# Binding a mixed acidic and nonpolar site on a plant tyrosine decarboxylase

A surface that mixes carboxylates with hydrocarbon poses a chemical problem: a partner must cover the greasy parts without stripping water from charges it cannot pair. The target here, tyrosine decarboxylase 1-like from Mesangiospermae, offered such a surface to a 64-residue minibinder.

Target sequence: MAKHFEDKVTMDKRFEIVVPRNFAMVCFQLLPPSVKDLEDETLRQSSELERANEINRKLLESINSTGRIYMIHAVVGGVYMIRFAVGASLAEDCHVNLAWKVVQEHAEAILKAC

Starting binder: LSLKKLVKKFRRSLKRAKSKAEPHFMYLANRARRYARNNGASEKFLEEFKKEQERLYKEFKAQQ

The target's site combined a helical stretch bearing E41, Q45, E48 and L49 with strands and loops bearing E16, V18, V19, V76, V79 and M81. The binder met it mainly through its second helix. Every structure and verdict below came from computation, and no affinity was measured. Each step made one edit to the current lead, the best design up to then.

## The binder's loop and second helix

The first edit, A21->Y, replaced a binder loop alanine that only grazed the target's V76 and G77. When introduced into this binder, it was predicted to impair binding severely. No reliable bound structure emerged, perhaps because the loop had too little room for an aromatic ring.

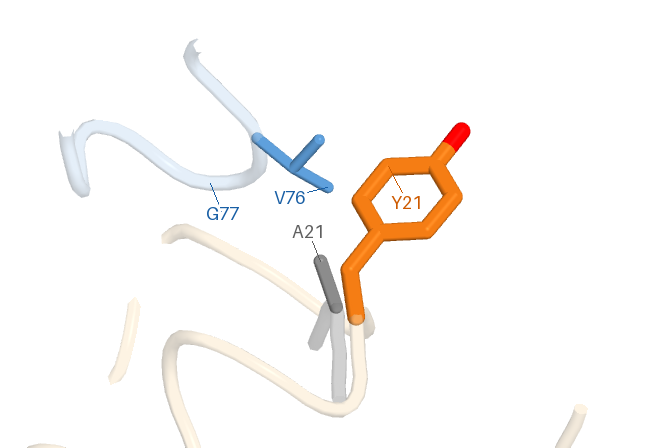
A21->Y beside the target's V76 and G77, with the old side chain gray, the new one orange and target residues blue. The close-ups each come from a single predicted structure, whose polar contacts are dashed; some don't hold up in repeat predictions, and the text doesn't count them.

R34->K altered a second-helix arginine that lay against the target's E16 and L31 and formed salt bridges with its E16 and E48. For predicted binding, the edit was about neutral, and it was not kept. Lysine rested on the target's L31 and P33 without those bridges, and the binder shifted. Some contacts elsewhere disappeared, but new ones, including a bridge from binder R31 to target E48, may have compensated.

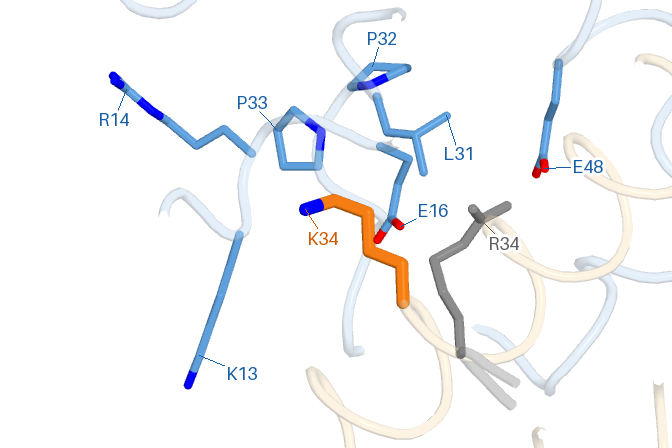
R34->K with the target's E16, L31, P33 and E48.

H24->M removed a second-helix histidine that hydrogen-bonded to the backbone of the target's G77. Seemingly, the variant's modelled affinity was about the same as the current lead's, so histidine stayed. Methionine packed on the target's V79, while binder A21 settled against target V76. Nonpolar contact apparently made up for the hydrogen bond.

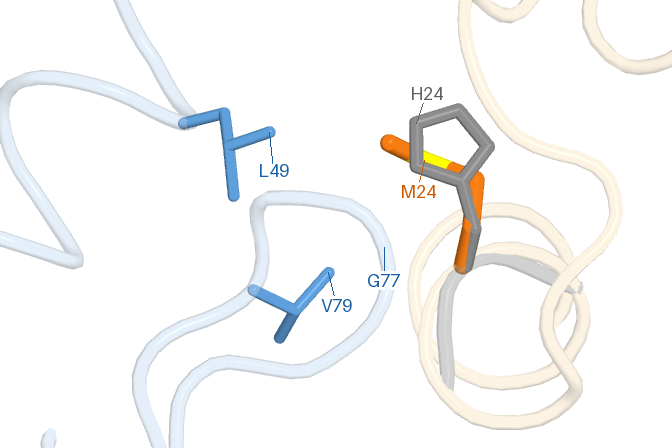
H24->M near the target's L49, G77 and V79.

P23->L changed a proline early in the second helix, nestled among the target's V19, V76, V79 and M81. The variant's computed affinity came out far behind the current lead's. It had no dependable placement on the target. Leucine is also nonpolar, so proline's compact shape, or its restraint of the backbone, was probably what mattered.

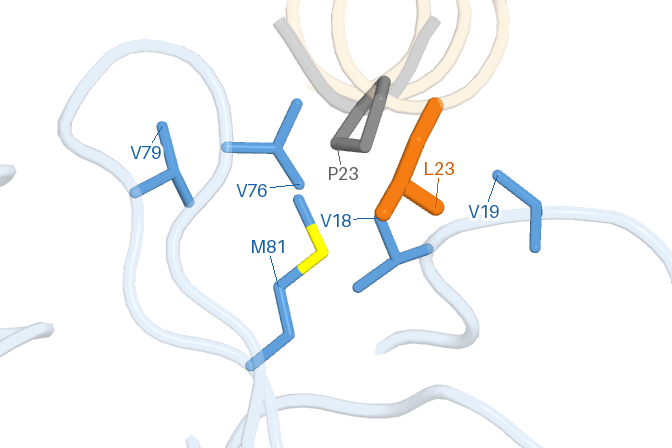
P23->L among the target's V18, V19, V76, V79 and M81.

Farther along that helix, N30->H replaced an asparagine that touched the target's E16 and hydrogen-bonded to the backbone of its I17. The substitution was predicted to weaken binding greatly, and no convincing complex formed. A bond to a strand backbone demands precise geometry, which the bulkier imidazole may have been unable to supply.

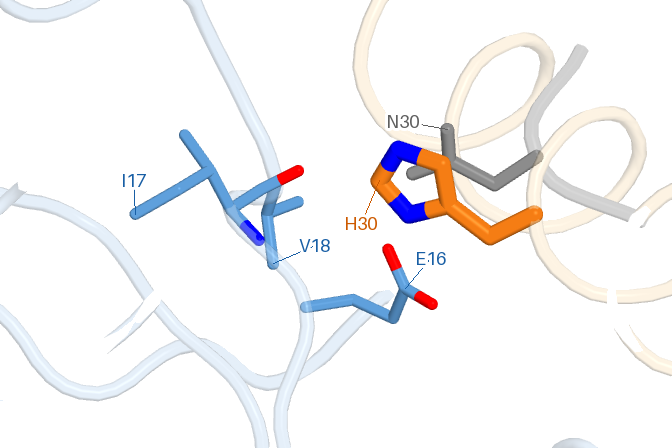
N30->H beside the target's E16, I17 and V18.

Y27->D acted on a mid-helix tyrosine that packed on the target's L49 and hydrogen-bonded to that residue's backbone and to target E48. For modelled binding, it was detrimental. Aspartate scarcely reached the target's Q29, L49 and V79. Binder R31 gained a salt bridge to target E48, but binder R34 lost its own. A short anion probably covered the nonpolar surface poorly and was unwelcome near a glutamate.

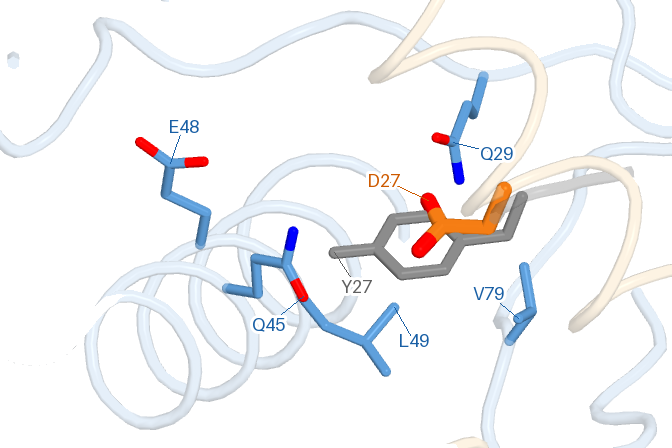
Y27->D with the target's Q29, E48, L49 and V79.

M26->L exchanged the neighboring methionine, which rested on the target's loop residue V18. The variant's predicted affinity was far higher, and it became the current lead. Leucine packed on the target's V19 instead. In the binder's first helix, S13 gained a backbone hydrogen bond to target Q45 and R16 met target E41 and T42, although a few contacts lapsed, including binder Y27's bond to target E48. The branched, less flexible side chain may have seated the whole binder more favorably.

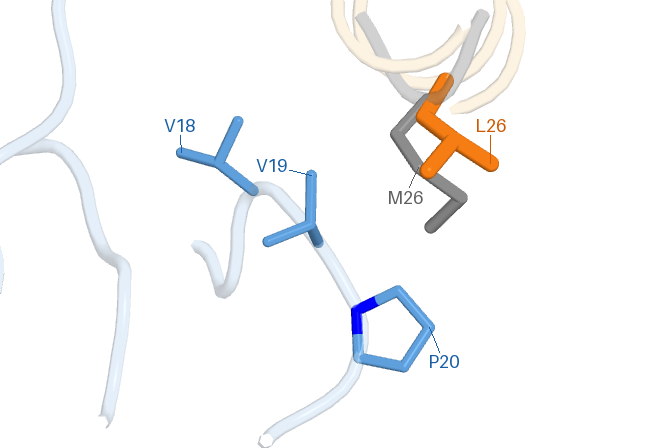
M26->L against the target's V18, V19 and P20.

## The charged contacts and their neighbors

With L26 in place, R34->Y replaced the binder arginine that still touched the target's L31 and paired with its E16. Set against the current lead, the variant fell far behind in computed affinity, with no trustworthy bound arrangement. Since lysine had been tolerated earlier even without a salt bridge, the position seemed to prefer a flexible cation to a rigid, neutral ring.

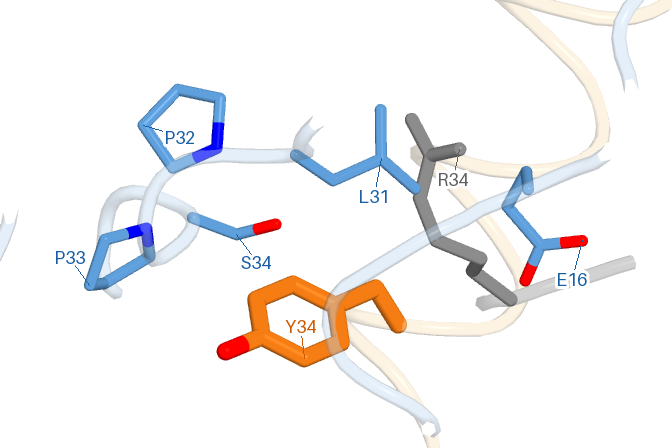
R34->Y near the target's E16, L31 and P33.

K9->Q neutralized a first-helix lysine that, in this lead, only brushed the target's E41. In the prediction, it impaired binding sharply. Glutamine made no lasting contact, and binder R16 lost its hold on the target's E41, T42 and Q45. So light a contact hardly explained the loss, though attraction at a distance may have helped keep the first helix in place.

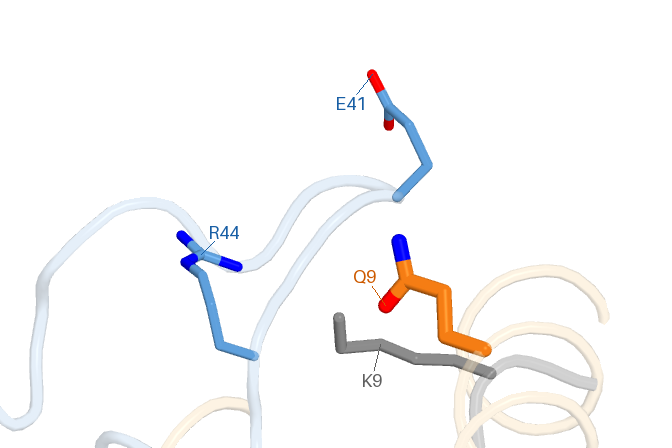
K9->Q with the target's E41 and R44.

Y27->F removed the hydroxyl from the binder tyrosine, now packed on the target's L49 and V79. For expected binding, the edit was essentially neutral, and it was not adopted. Phenylalanine retained the contact with L49, and binder R31 gained packing on target E48. The ring evidently mattered more than its hydroxyl.

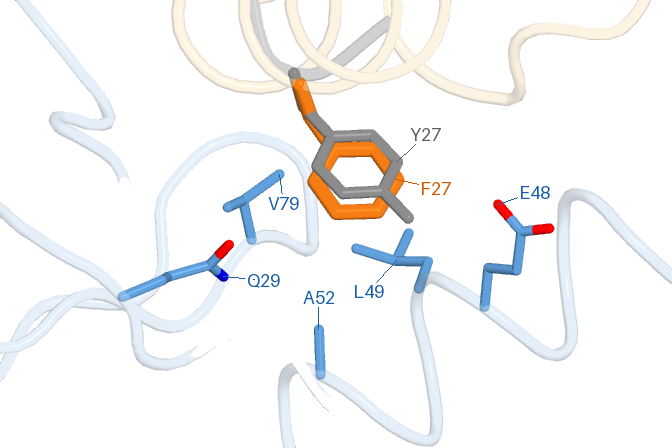
Y27->F among the target's Q29, E48, L49, A52 and V79.

H24->M was then tried in the L26 background, where the binder histidine both bonded to the target's G77 backbone and touched its V79. The variant's predicted affinity appeared about equal to the current lead's, which stood. Methionine kept the V79 contact, and binder P23 regained one with the same valine. Packing again seemed able to stand in for the hydrogen bond.

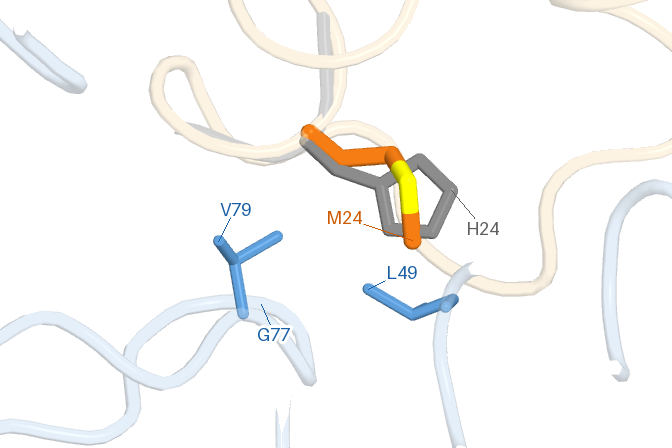
H24->M beside the target's G77 and V79.

R31->H changed a second-helix arginine that bridged the target's E41 and E48 and lay on its Q45, though close to the like charge of its R44. The variant's modelled affinity trailed the current lead's by a wide margin. Histidine managed only a hydrogen bond to E48, and binder R16 lost contacts with target E41 and Q45. Shorter and mostly uncharged, it probably could not serve both carboxylates, a cost outweighing any relief of repulsion.

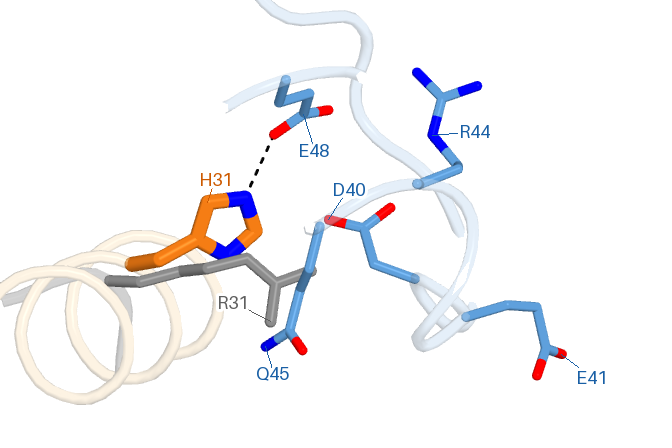
R31->H facing the target's E41, R44, Q45 and E48.

## The middle of the second helix and the adjoining loop

Y27->W put an indole in place of the binder ring that lay on the target's L49 and V79. When introduced, it was predicted to improve binding, and the variant became the current lead. Tryptophan kept both contacts, packed on the target's E48 and hydrogen-bonded to its Q29, while binder R31 also packed on E48. The broader ring likely covered more surface while offering its NH to a polar neighbor.

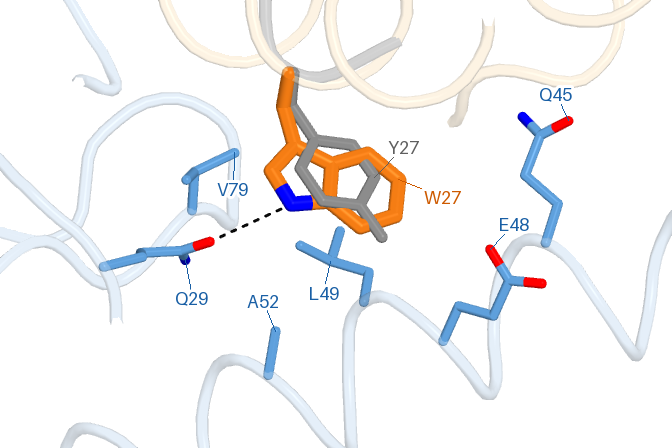
Y27->W among the target's Q29, E48, L49 and V79.

A21->Y was revisited with L26 and W27 present, the binder alanine still barely meeting the target's V76 and G77. For computed binding, it was unfavorable. Tyrosine packed on G77, and binder H24 gained packing there too while leaving target V79. The ring found a place this time, but apparently by disturbing its neighbor.

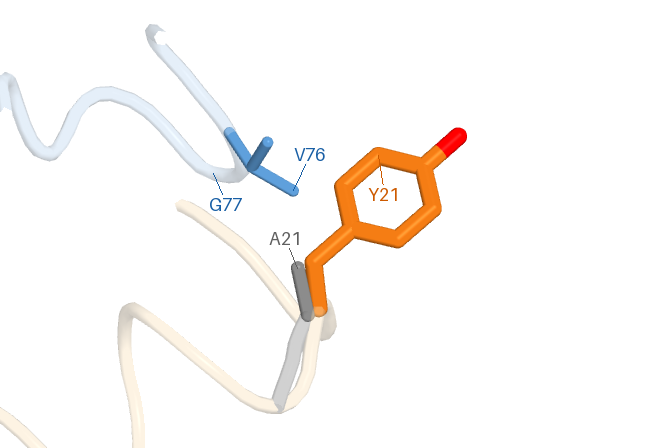
A21->Y next to the target's V76 and G77.

L28->E placed a charge in the second helix where leucine had packed on the target's Q45. The variant's expected affinity was much lower than the current lead's. Glutamate kept that contact and added a hydrogen bond to Q45, yet binder S13 lost its backbone bond to that glutamine and binder R16 lost its salt bridge to target E41. An anion near this acidic helix plausibly cost more than the new bond repaid.

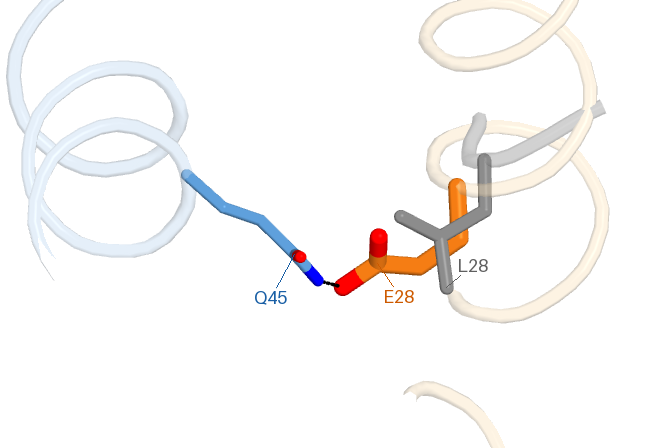
L28->E beside the target's Q45.

L26->K replaced the binder leucine resting on the target's V19. The variant came out behind the current lead in predicted affinity. Lysine lay on the target's P20 instead, and despite new contacts elsewhere, binder R16 lost its interactions with target E41 and Q45. Positive charge seemed ill suited to this nonpolar loop, however useful it was near the glutamates.

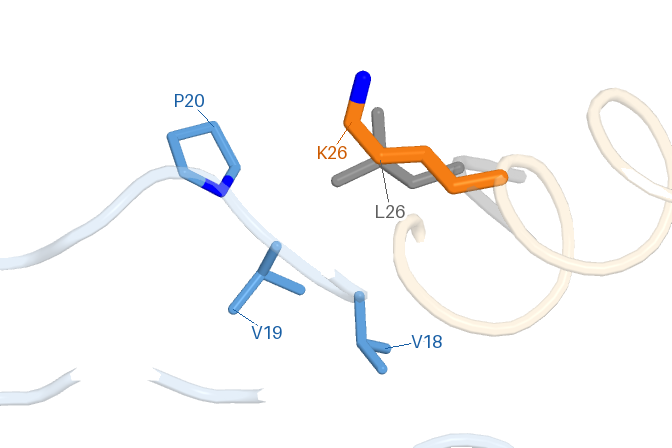
L26->K against the target's V18, V19 and P20.

W27->I removed the binder indole that bonded to the target's Q29 and covered its E48, L49 and V79. The edit was predicted to damage binding heavily, and no credible complex was found. Hydrophobicity alone was apparently insufficient: isoleucine lacks the flat face and reach shared by tyrosine, phenylalanine and tryptophan.

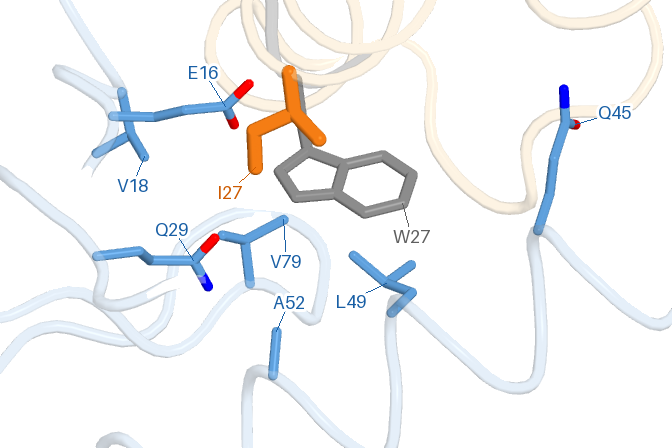
W27->I with the target's Q29, Q45, L49 and V79.

## The interface as a whole

The best design carried M26->L and Y27->W. It had a confidently modelled interface and was predicted to bind far better than the starting binder.

Final binder: LSLKKLVKKFRRSLKRAKSKAEPHFLWLANRARRYARNNGASEKFLEEFKKEQERLYKEFKAQQ

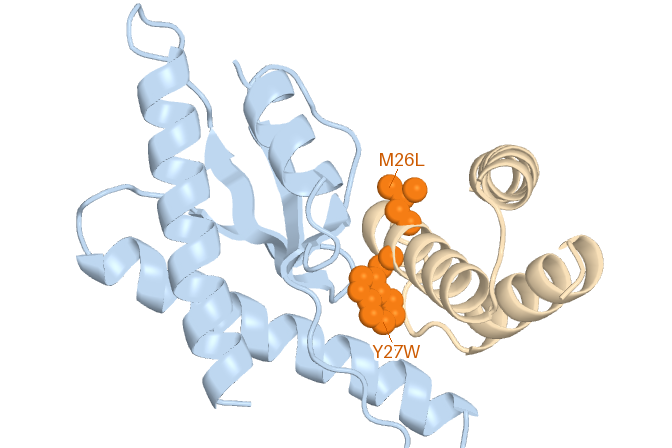
The whole final complex, with the target pale blue, the binder pale orange and the side chains changed from the start as orange spheres.

The predictions favored a closely fitted nonpolar core in the binder: compact P23 among the target's V19, V76 and M81, leucine at 26 against its V19, and an aromatic ring at 27, best of all tryptophan, over its L49 and V79 and within reach of its Q29. Beside this core, they favored the small amide of binder N30 at the target's I17 backbone and leucine at 28 against its Q45.

They also favored cations facing the target's glutamates: binder K9 toward E41, R31 between E41 and E48, and arginine or lysine at 34 near E16. Binder R16 was never edited, but its contacts with the target's helix weakened in several poorer variants. Position 24 accepted either histidine or methionine. The changes to avoid were extra bulk at binder positions 21, 23 and 30, acids at 27 and 28, lysine at 26, loss of the ring at 27, and neutral replacements at 9, 31 and 34.